The target is protein LST7 from Saccharomyces cerevisiae.

Target sequence: MSSTVISLAHFCDKHGPRIISVTQSAEKGTLGEELLVPDYPTESYCESCLLQFPEESTRSMRCFIEDVPFITTQYSSIRYQLLNSIIKRAFSEETMIYDNMPFIFFDDLRGLNLVIGFKLYDENARGNERRYCFILTVDSRSHDDSMKMLSEHWNFIIGGFDKMIAYIKNIHKSEFLGKNKTVENNLETLNNNAFIGSYLRANKSKFGRNLVSLTDDKFLFVRIHKWNSFLLHTVMNENKLP

Starting antibody Fv, numbered sequentially along each chain: VH: QITLKESGPTLVKPTQTLTLTCTFSGFSLSTSGVAVSWIRQPPGKALEWLASIYWDDSKYNNPSLKSRLTVTKDTSKNQVVLTMTNMDPVDTATYYCARLEDYTYFDSWGQGTLVTVSS VL: DIQMTQSPSSLSTSVGDRVTITCRASQGISSALAWYQQKPGKAPKLLIYDASSLESGVASRFSGSGSGTDFTFTISSLQPEDVATYFCQQFYSYPRTFGQGTKLEIK

The structures and binding outcomes here are all predictions, with no experimental measurement behind them.

How does heavy-chain S32R rate as a change to the starting design's binding?

Neutral, most likely: the two are predicted to bind equally poorly. Neither serine nor the long, positive arginine at this CDR-H1 position yields a reliable placement on LST7, so there are no contacts to compare. The starting design remains the incumbent, the best so far.

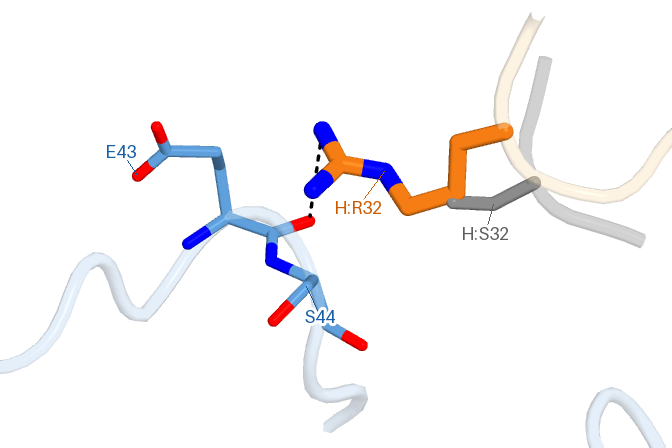
Heavy-chain S32R near target E43 and S44, with the old binder laid onto the new pose, the old side chain gray, the new one orange and target residues blue. Each close-up shows one of several predicted models, with close polar atoms joined by dashes; a bond that most other predictions lack is treated as absent in the text.

If heavy-chain Y103F and light-chain A32Y/D50E are made together, is the result a stronger or weaker binder?

Neither; it is predicted to be as poor as before. The swaps remove a hydroxyl from CDR-H3, add a ring to CDR-L1 and lengthen an acid in CDR-L2. The antibody still finds no convincing site, and none is kept.

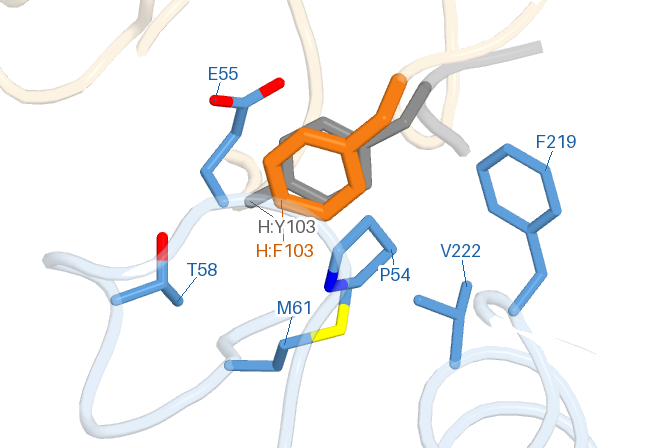
Heavy-chain Y103F with target P54, E55, T58, M61, F219 and V222.

Does the light-chain A32Y/R96Y variant retain, exceed or fall short of the incumbent's binding?

It retains the same poor predicted binding. With tyrosines added to CDR-L1 and CDR-L3, and a positive charge removed from the latter, the docking stays uncertain. The incumbent stands.

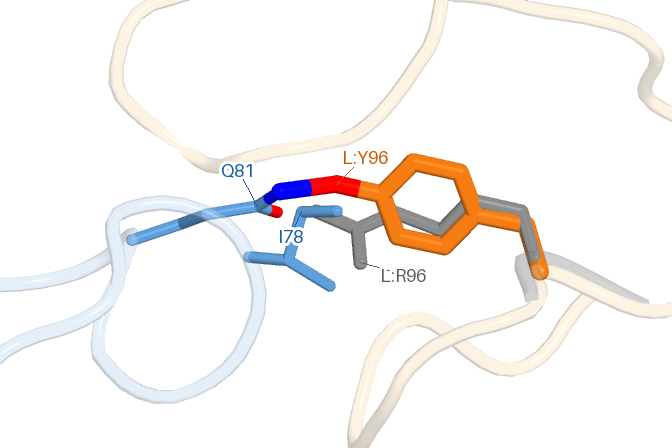
Light-chain R96Y near target I78 and Q81, with the old binder laid onto the new pose.

How would you rate light-chain A32Y by itself?

Highly beneficial, according to the prediction, and it becomes the incumbent. The alanine design has no settled position, whereas the CDR-L1 tyrosine hydrogen-bonds to the backbone of target K218 and rests against K218 and F219. A ring that covers nonpolar surface while offering a hydroxyl plausibly anchors this target loop. The two preceding steps also contain this swap, which suggests that their other changes cancel its benefit.

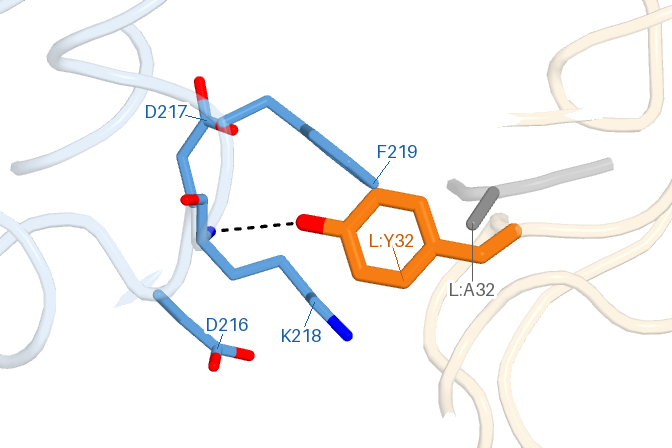
Light-chain A32Y with target D216, D217, K218 and F219.

Would heavy-chain A35S/T104I with light-chain D50E make a stronger or weaker binder?

Far weaker, by prediction, so the swaps are dropped. In the incumbent, heavy-chain T104 in CDR-H3 lies against target F219, while heavy-chain A35 and light-chain D50 make no lasting contact. The variant loses its defined placement altogether. The bulkier isoleucine may crowd F219, but this step cannot separate the three swaps.

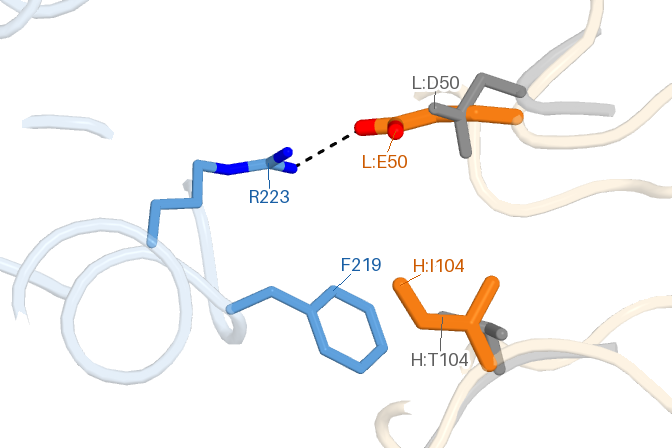
Heavy-chain T104I and light-chain D50E with target F219 and R223.

Does heavy-chain K59T match, exceed or fall short of the incumbent?

It roughly matches it in predicted binding. Neither lysine nor threonine at this CDR-H2 position holds a contact with LST7, which probably explains why losing the charge matters little. The incumbent is unchanged.

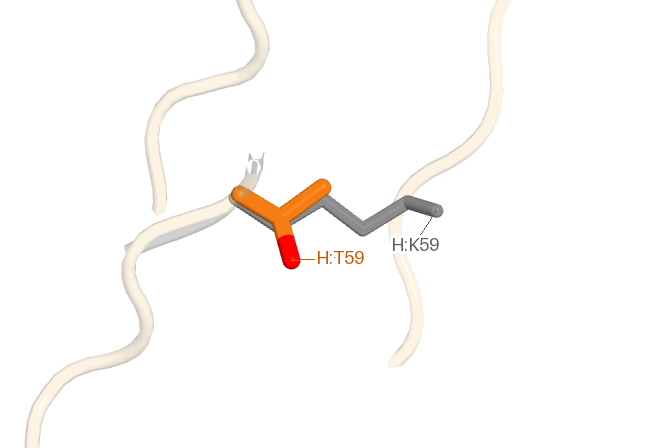
Heavy-chain K59T, with no target residue close enough to be drawn.

What is the verdict on heavy-chain D56N/S58D combined with light-chain D50E?

Neutral in the prediction, and the set is not kept. In CDR-H2, position 56 only grazes target T58 either way, and position 58 trades a faint contact with target S57 for faint ones with E55 and E56. Light-chain E50 forms a salt bridge to target R223 that aspartate lacks. Placing heavy-chain D58 near the target's acids may offset that gain.

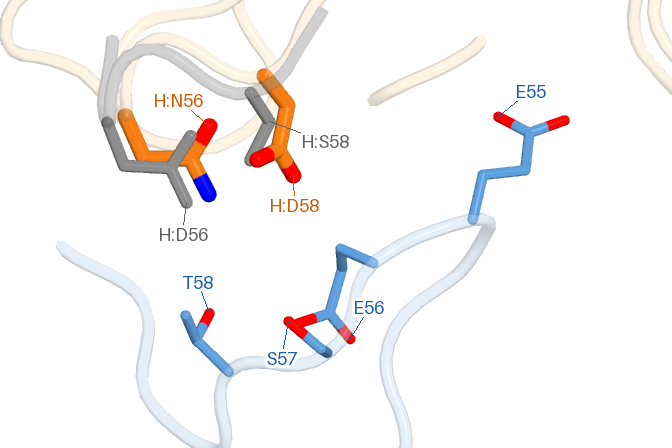
Heavy-chain D56N/S58D with target E55, E56, S57 and T58.

If heavy-chain S30R/D57R/S58K is made, would you call the result stronger or weaker?

Stronger, as modelled, and all three swaps pass into the incumbent. In CDR-H1, R30 preserves serine's backbone hydrogen bond to target R62 and its packing against F64, and also reaches target L31. In CDR-H2, K58 turns a glancing contact with target S57 into a hydrogen bond, while position 57 stays unengaged. Long, positive side chains may suit a site that includes acidic target E55 and E56, though no single swap can take the credit.

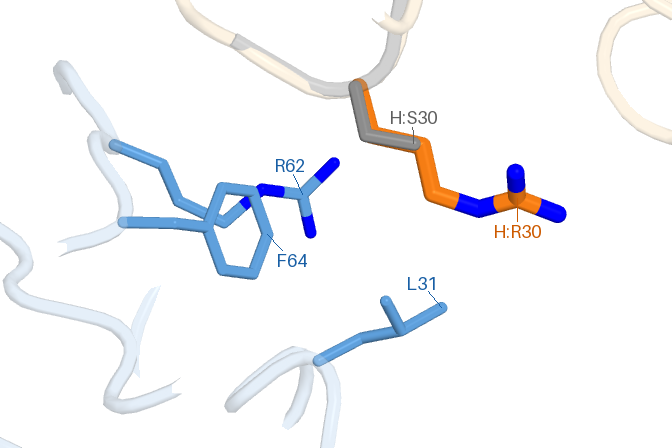
Heavy-chain S30R with target L31, R62 and F64.

Does light-chain E55Q retain the incumbent's binding, exceed it or fall short?

It is predicted to retain it, and is not adopted. This CDR-L2 residue has no stable contact as either acid or amide. Elsewhere, heavy-chain K58 gains a salt bridge to target E55, and heavy-chain Y103 gains a hydrogen bond to target T58 and packing against M61, with no evident benefit.

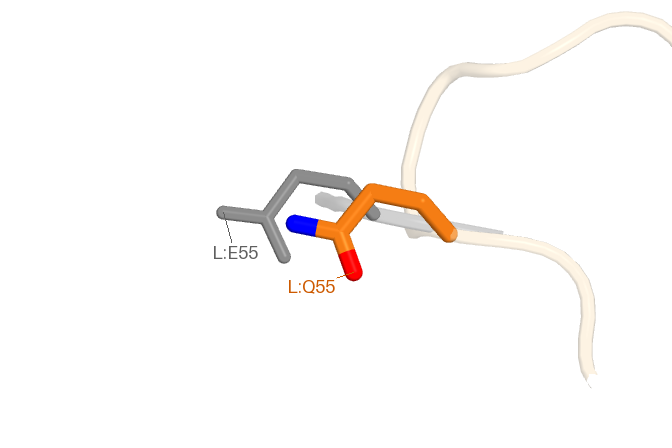
Light-chain E55Q, with no target residue near enough to show.

How does heavy-chain S32W rate as a modification?

Very harmful to predicted binding, so serine stays. S32 nestles against target M61 and R62, hydrogen-bonding to the R62 backbone through both its own backbone and its hydroxyl. With tryptophan, the antibody no longer docks reliably. The large indole probably cannot fit where the two backbones run so close.

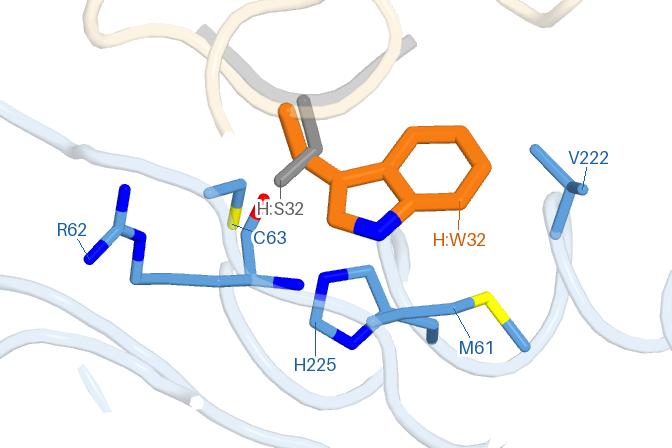
Heavy-chain S32W near target M61, R62, C63, V222 and H225, with the old binder laid onto the new pose.

Is the binder stronger or weaker with heavy-chain D56E?

Slightly stronger, by prediction, and the swap is carried forward. Aspartate just brushes target T58, and the longer glutamate has no persistent contact, so the local contacts do not explain the gain. Heavy-chain Y103 now leans on target M61, which may reflect a small shift of the loops.

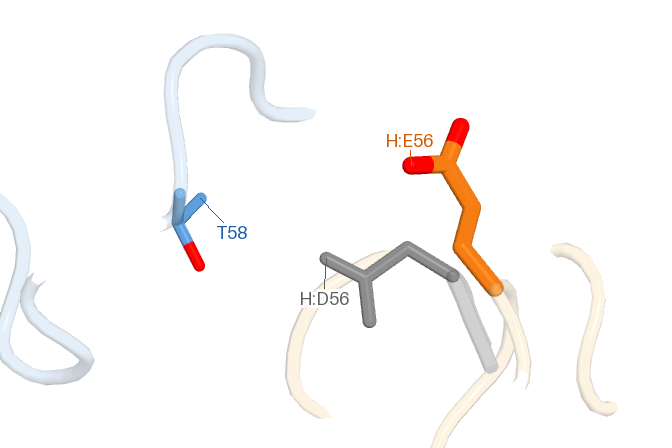
Heavy-chain D56E with target T58.

Does the heavy-chain Y60R variant keep pace with the incumbent, exceed it or fall short?

It keeps pace in computed binding, and tyrosine stays. In CDR-H2, Y60 packs against target E55 and hydrogen-bonds to it, whereas arginine forms a salt bridge. Heavy-chain K58 gains packing on that same glutamate, but heavy-chain R30 and Y103 lose theirs on target L31 and M61. The exchange appears about even.

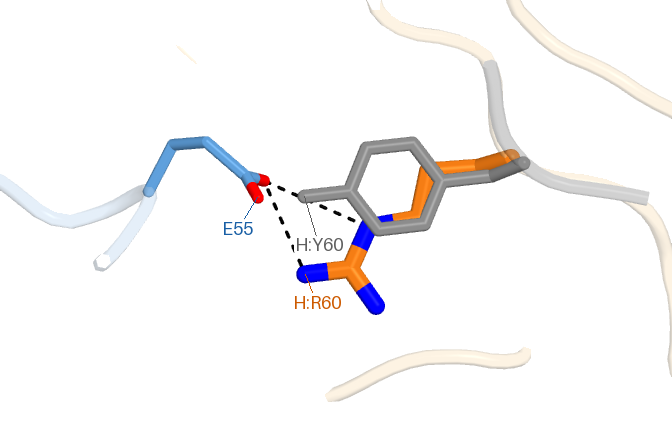
Heavy-chain Y60R with target E55.

How would you rate light-chain D50E on its own?

Slightly beneficial in the prediction, and it joins the incumbent. Aspartate makes no dependable contact, while glutamate, longer by one methylene, forms a salt bridge with target R223. The charge is unchanged, so reach is the likely reason. So small a gain could easily be masked in the earlier combinations.

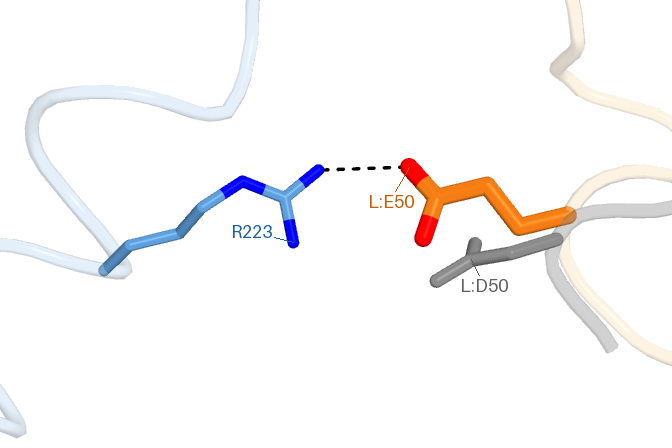
Light-chain D50E with target R223.

If heavy-chain K59T/S108Y is made, does binding strengthen or weaken?

It is predicted to strengthen slightly, and both swaps are kept. Neither position 59 in CDR-H2 nor 108 in CDR-H3 steadily engages LST7, before or after, though heavy-chain R30 gains a salt bridge to target D67. Any effect is presumably indirect. K59T alone is neutral on an earlier incumbent, which hints at a role for S108Y without proving it.

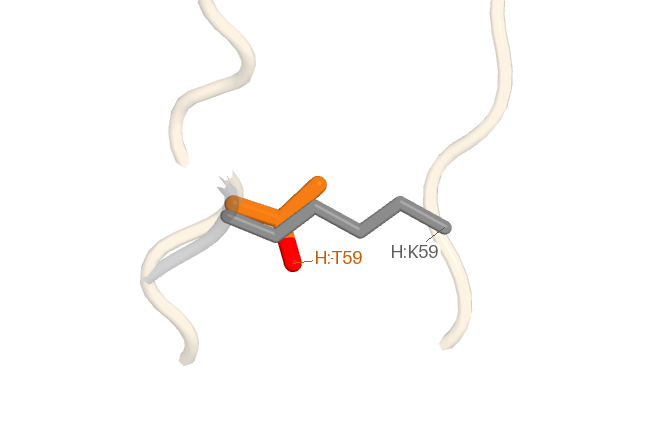
Heavy-chain K59T, with no target residue within drawing range.

Does light-chain Y94W retain, exceed or fall short of the incumbent's binding?

It retains it, as modelled, and is set aside. Both rings at this CDR-L3 position lie against target E55, and tryptophan adds a hydrogen bond to it. CDR-H2 also gains hydrogen bonds, but light-chain R96 loses its salt bridge to target E55 and heavy-chain D102 its packing on target K226. Gains and losses seem to cancel.

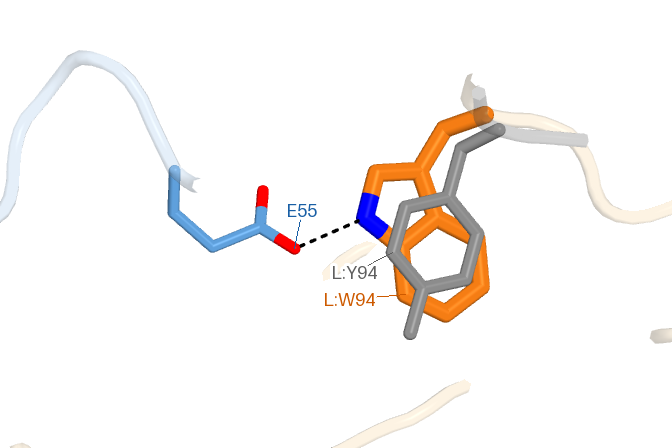
Light-chain Y94W with target E55.

Is light-chain S30N beneficial, harmful or neutral?

Slightly harmful to predicted binding, so it is dropped. The CDR-L1 serine hardly reaches target D216, whereas asparagine hydrogen-bonds to its backbone and side chain. On the heavy-chain side, R30 regains target L31 but loses the salt bridge to D67, W55 comes away from target R62, and Y60 loses its bond to the target E55 backbone. Those distant losses may outweigh the local gain.

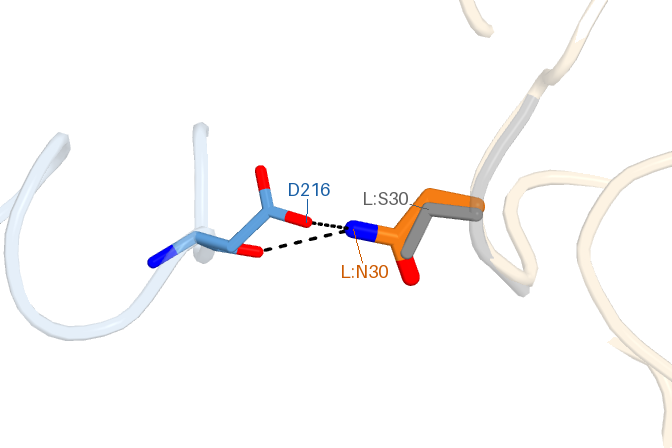
Light-chain S30N with target D216.

Would heavy-chain S32F with light-chain S30R give a stronger or weaker binder?

A far weaker one, by prediction, and neither swap is kept. Light-chain R30 replaces a marginal contact with a salt bridge to target D216 and hydrogen bonds to the T215 and D216 backbone. Heavy-chain F32 keeps the backbone pairing with target R62 and spreads onto S60, but lacks serine's hydroxyl bond. Despite new contacts elsewhere, heavy-chain R30 loses target F64 and D67, and heavy-chain W55 loses target L36. Given the tryptophan result, bulk at position 32 is the likelier cause, although this step does not isolate it.

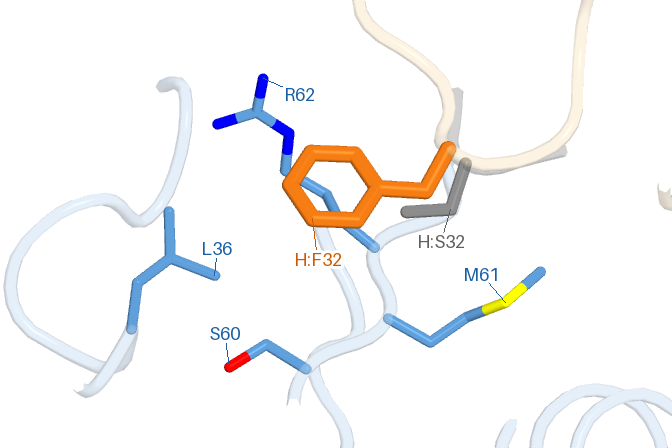
Heavy-chain S32F with target L36, S60, M61 and R62.

Does heavy-chain Y60R with light-chain S30N equal, exceed or fall short of the incumbent?

It about equals it in predicted binding, and the incumbent stays. Arginine again replaces tyrosine's packing and hydrogen bond with a salt bridge to target E55, and asparagine again bonds to target D216. Heavy-chain Y103 gains target M61, but light-chain Y94 and R96 lose their hold on target E55, and light-chain E50 sits near the like charge of target D217. The new arginine may simply displace other partners of target E55.

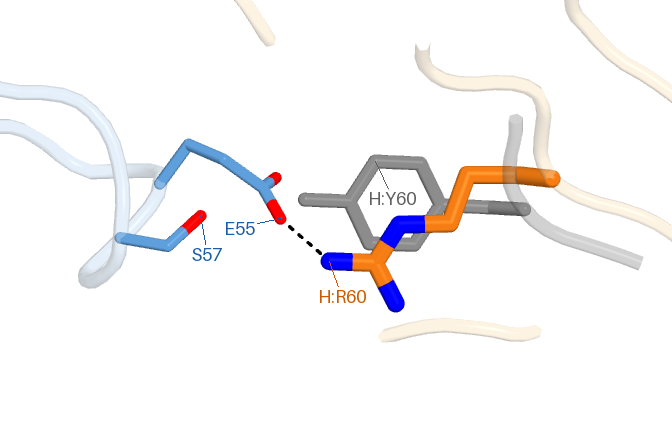
Heavy-chain Y60R with target E55 and S57.

How does heavy-chain T104Q rate as a change to binding?

Neutral, as far as the prediction goes, so threonine remains. Both side chains rest against target F219. Heavy-chain R57 gains a salt bridge to target E55 while heavy-chain R30 loses its own to D67, among other shifts that appear to balance. Since the longer glutamine fits, size alone is unlikely to explain the earlier result involving T104I.

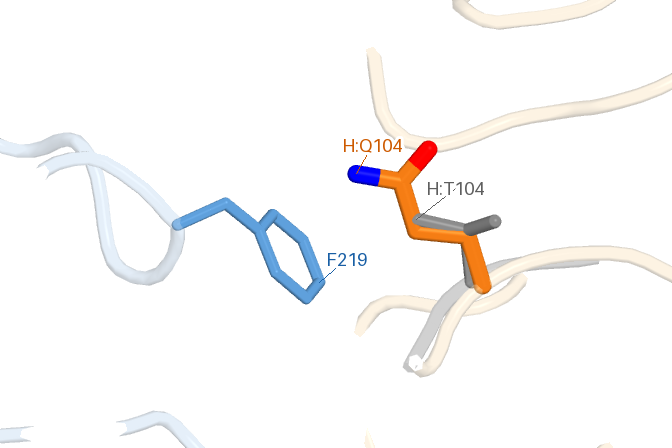
Heavy-chain T104Q with target F219.

Which design comes out best overall?

It carries heavy-chain S30R/D56E/D57R/S58K/K59T/S108Y and light-chain A32Y/D50E. It is predicted to bind far better than the start, with a confidently modelled interface.

Its sequence: VH: QITLKESGPTLVKPTQTLTLTCTFSGFSLRTSGVAVSWIRQPPGKALEWLASIYWERKTYNNPSLKSRLTVTKDTSKNQVVLTMTNMDPVDTATYYCARLEDYTYFDYWGQGTLVTVSS VL: DIQMTQSPSSLSTSVGDRVTITCRASQGISSYLAWYQQKPGKAPKLLIYEASSLESGVASRFSGSGSGTDFTFTISSLQPEDVATYFCQQFYSYPRTFGQGTKLEIK

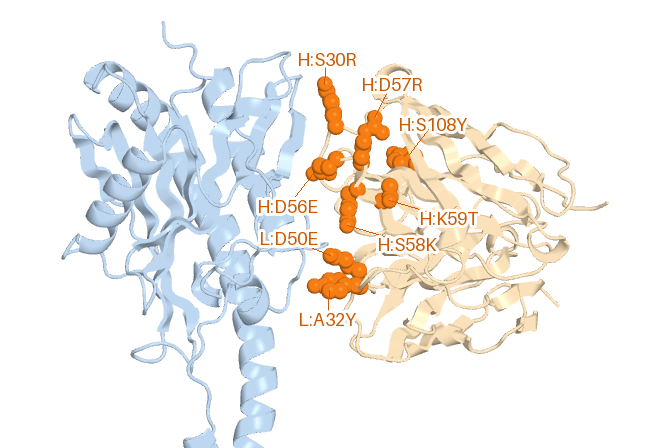
The whole final complex, with the target pale blue, the binder pale orange and the side chains that differ from the start as orange spheres.

What does this target want from a binder?

Above all, the predictions favor tyrosine at light-chain 32, packed against target K218 and F219 and hydrogen-bonded to that loop's backbone. Light-chain F91 and heavy-chain Y103 and T104 also gather around target F219, with glutamine tolerated at 104. The neighboring target helix suits acids: light-chain E50 is long enough to reach R223, and heavy-chain D102 pairs with K226.

Along the target strand from M61 to F64, they favor a small serine at heavy-chain 32, flanked in the best design by heavy-chain W55 on target L36 and R62, and heavy-chain R30 on F64 and D67. Target E55 is already well served by heavy-chain Y60 and light-chain Y94 and R96, two rings and a positive charge, and rearranging its partners brings no predicted gain.

The predictions argue against large aromatics at heavy-chain 32 and against tyrosine in place of light-chain R96, which erases the benefit of light-chain Y32. They also give no reason to enlarge light-chain S30: new bonds to target D216 come with lost contacts elsewhere in every variant tried.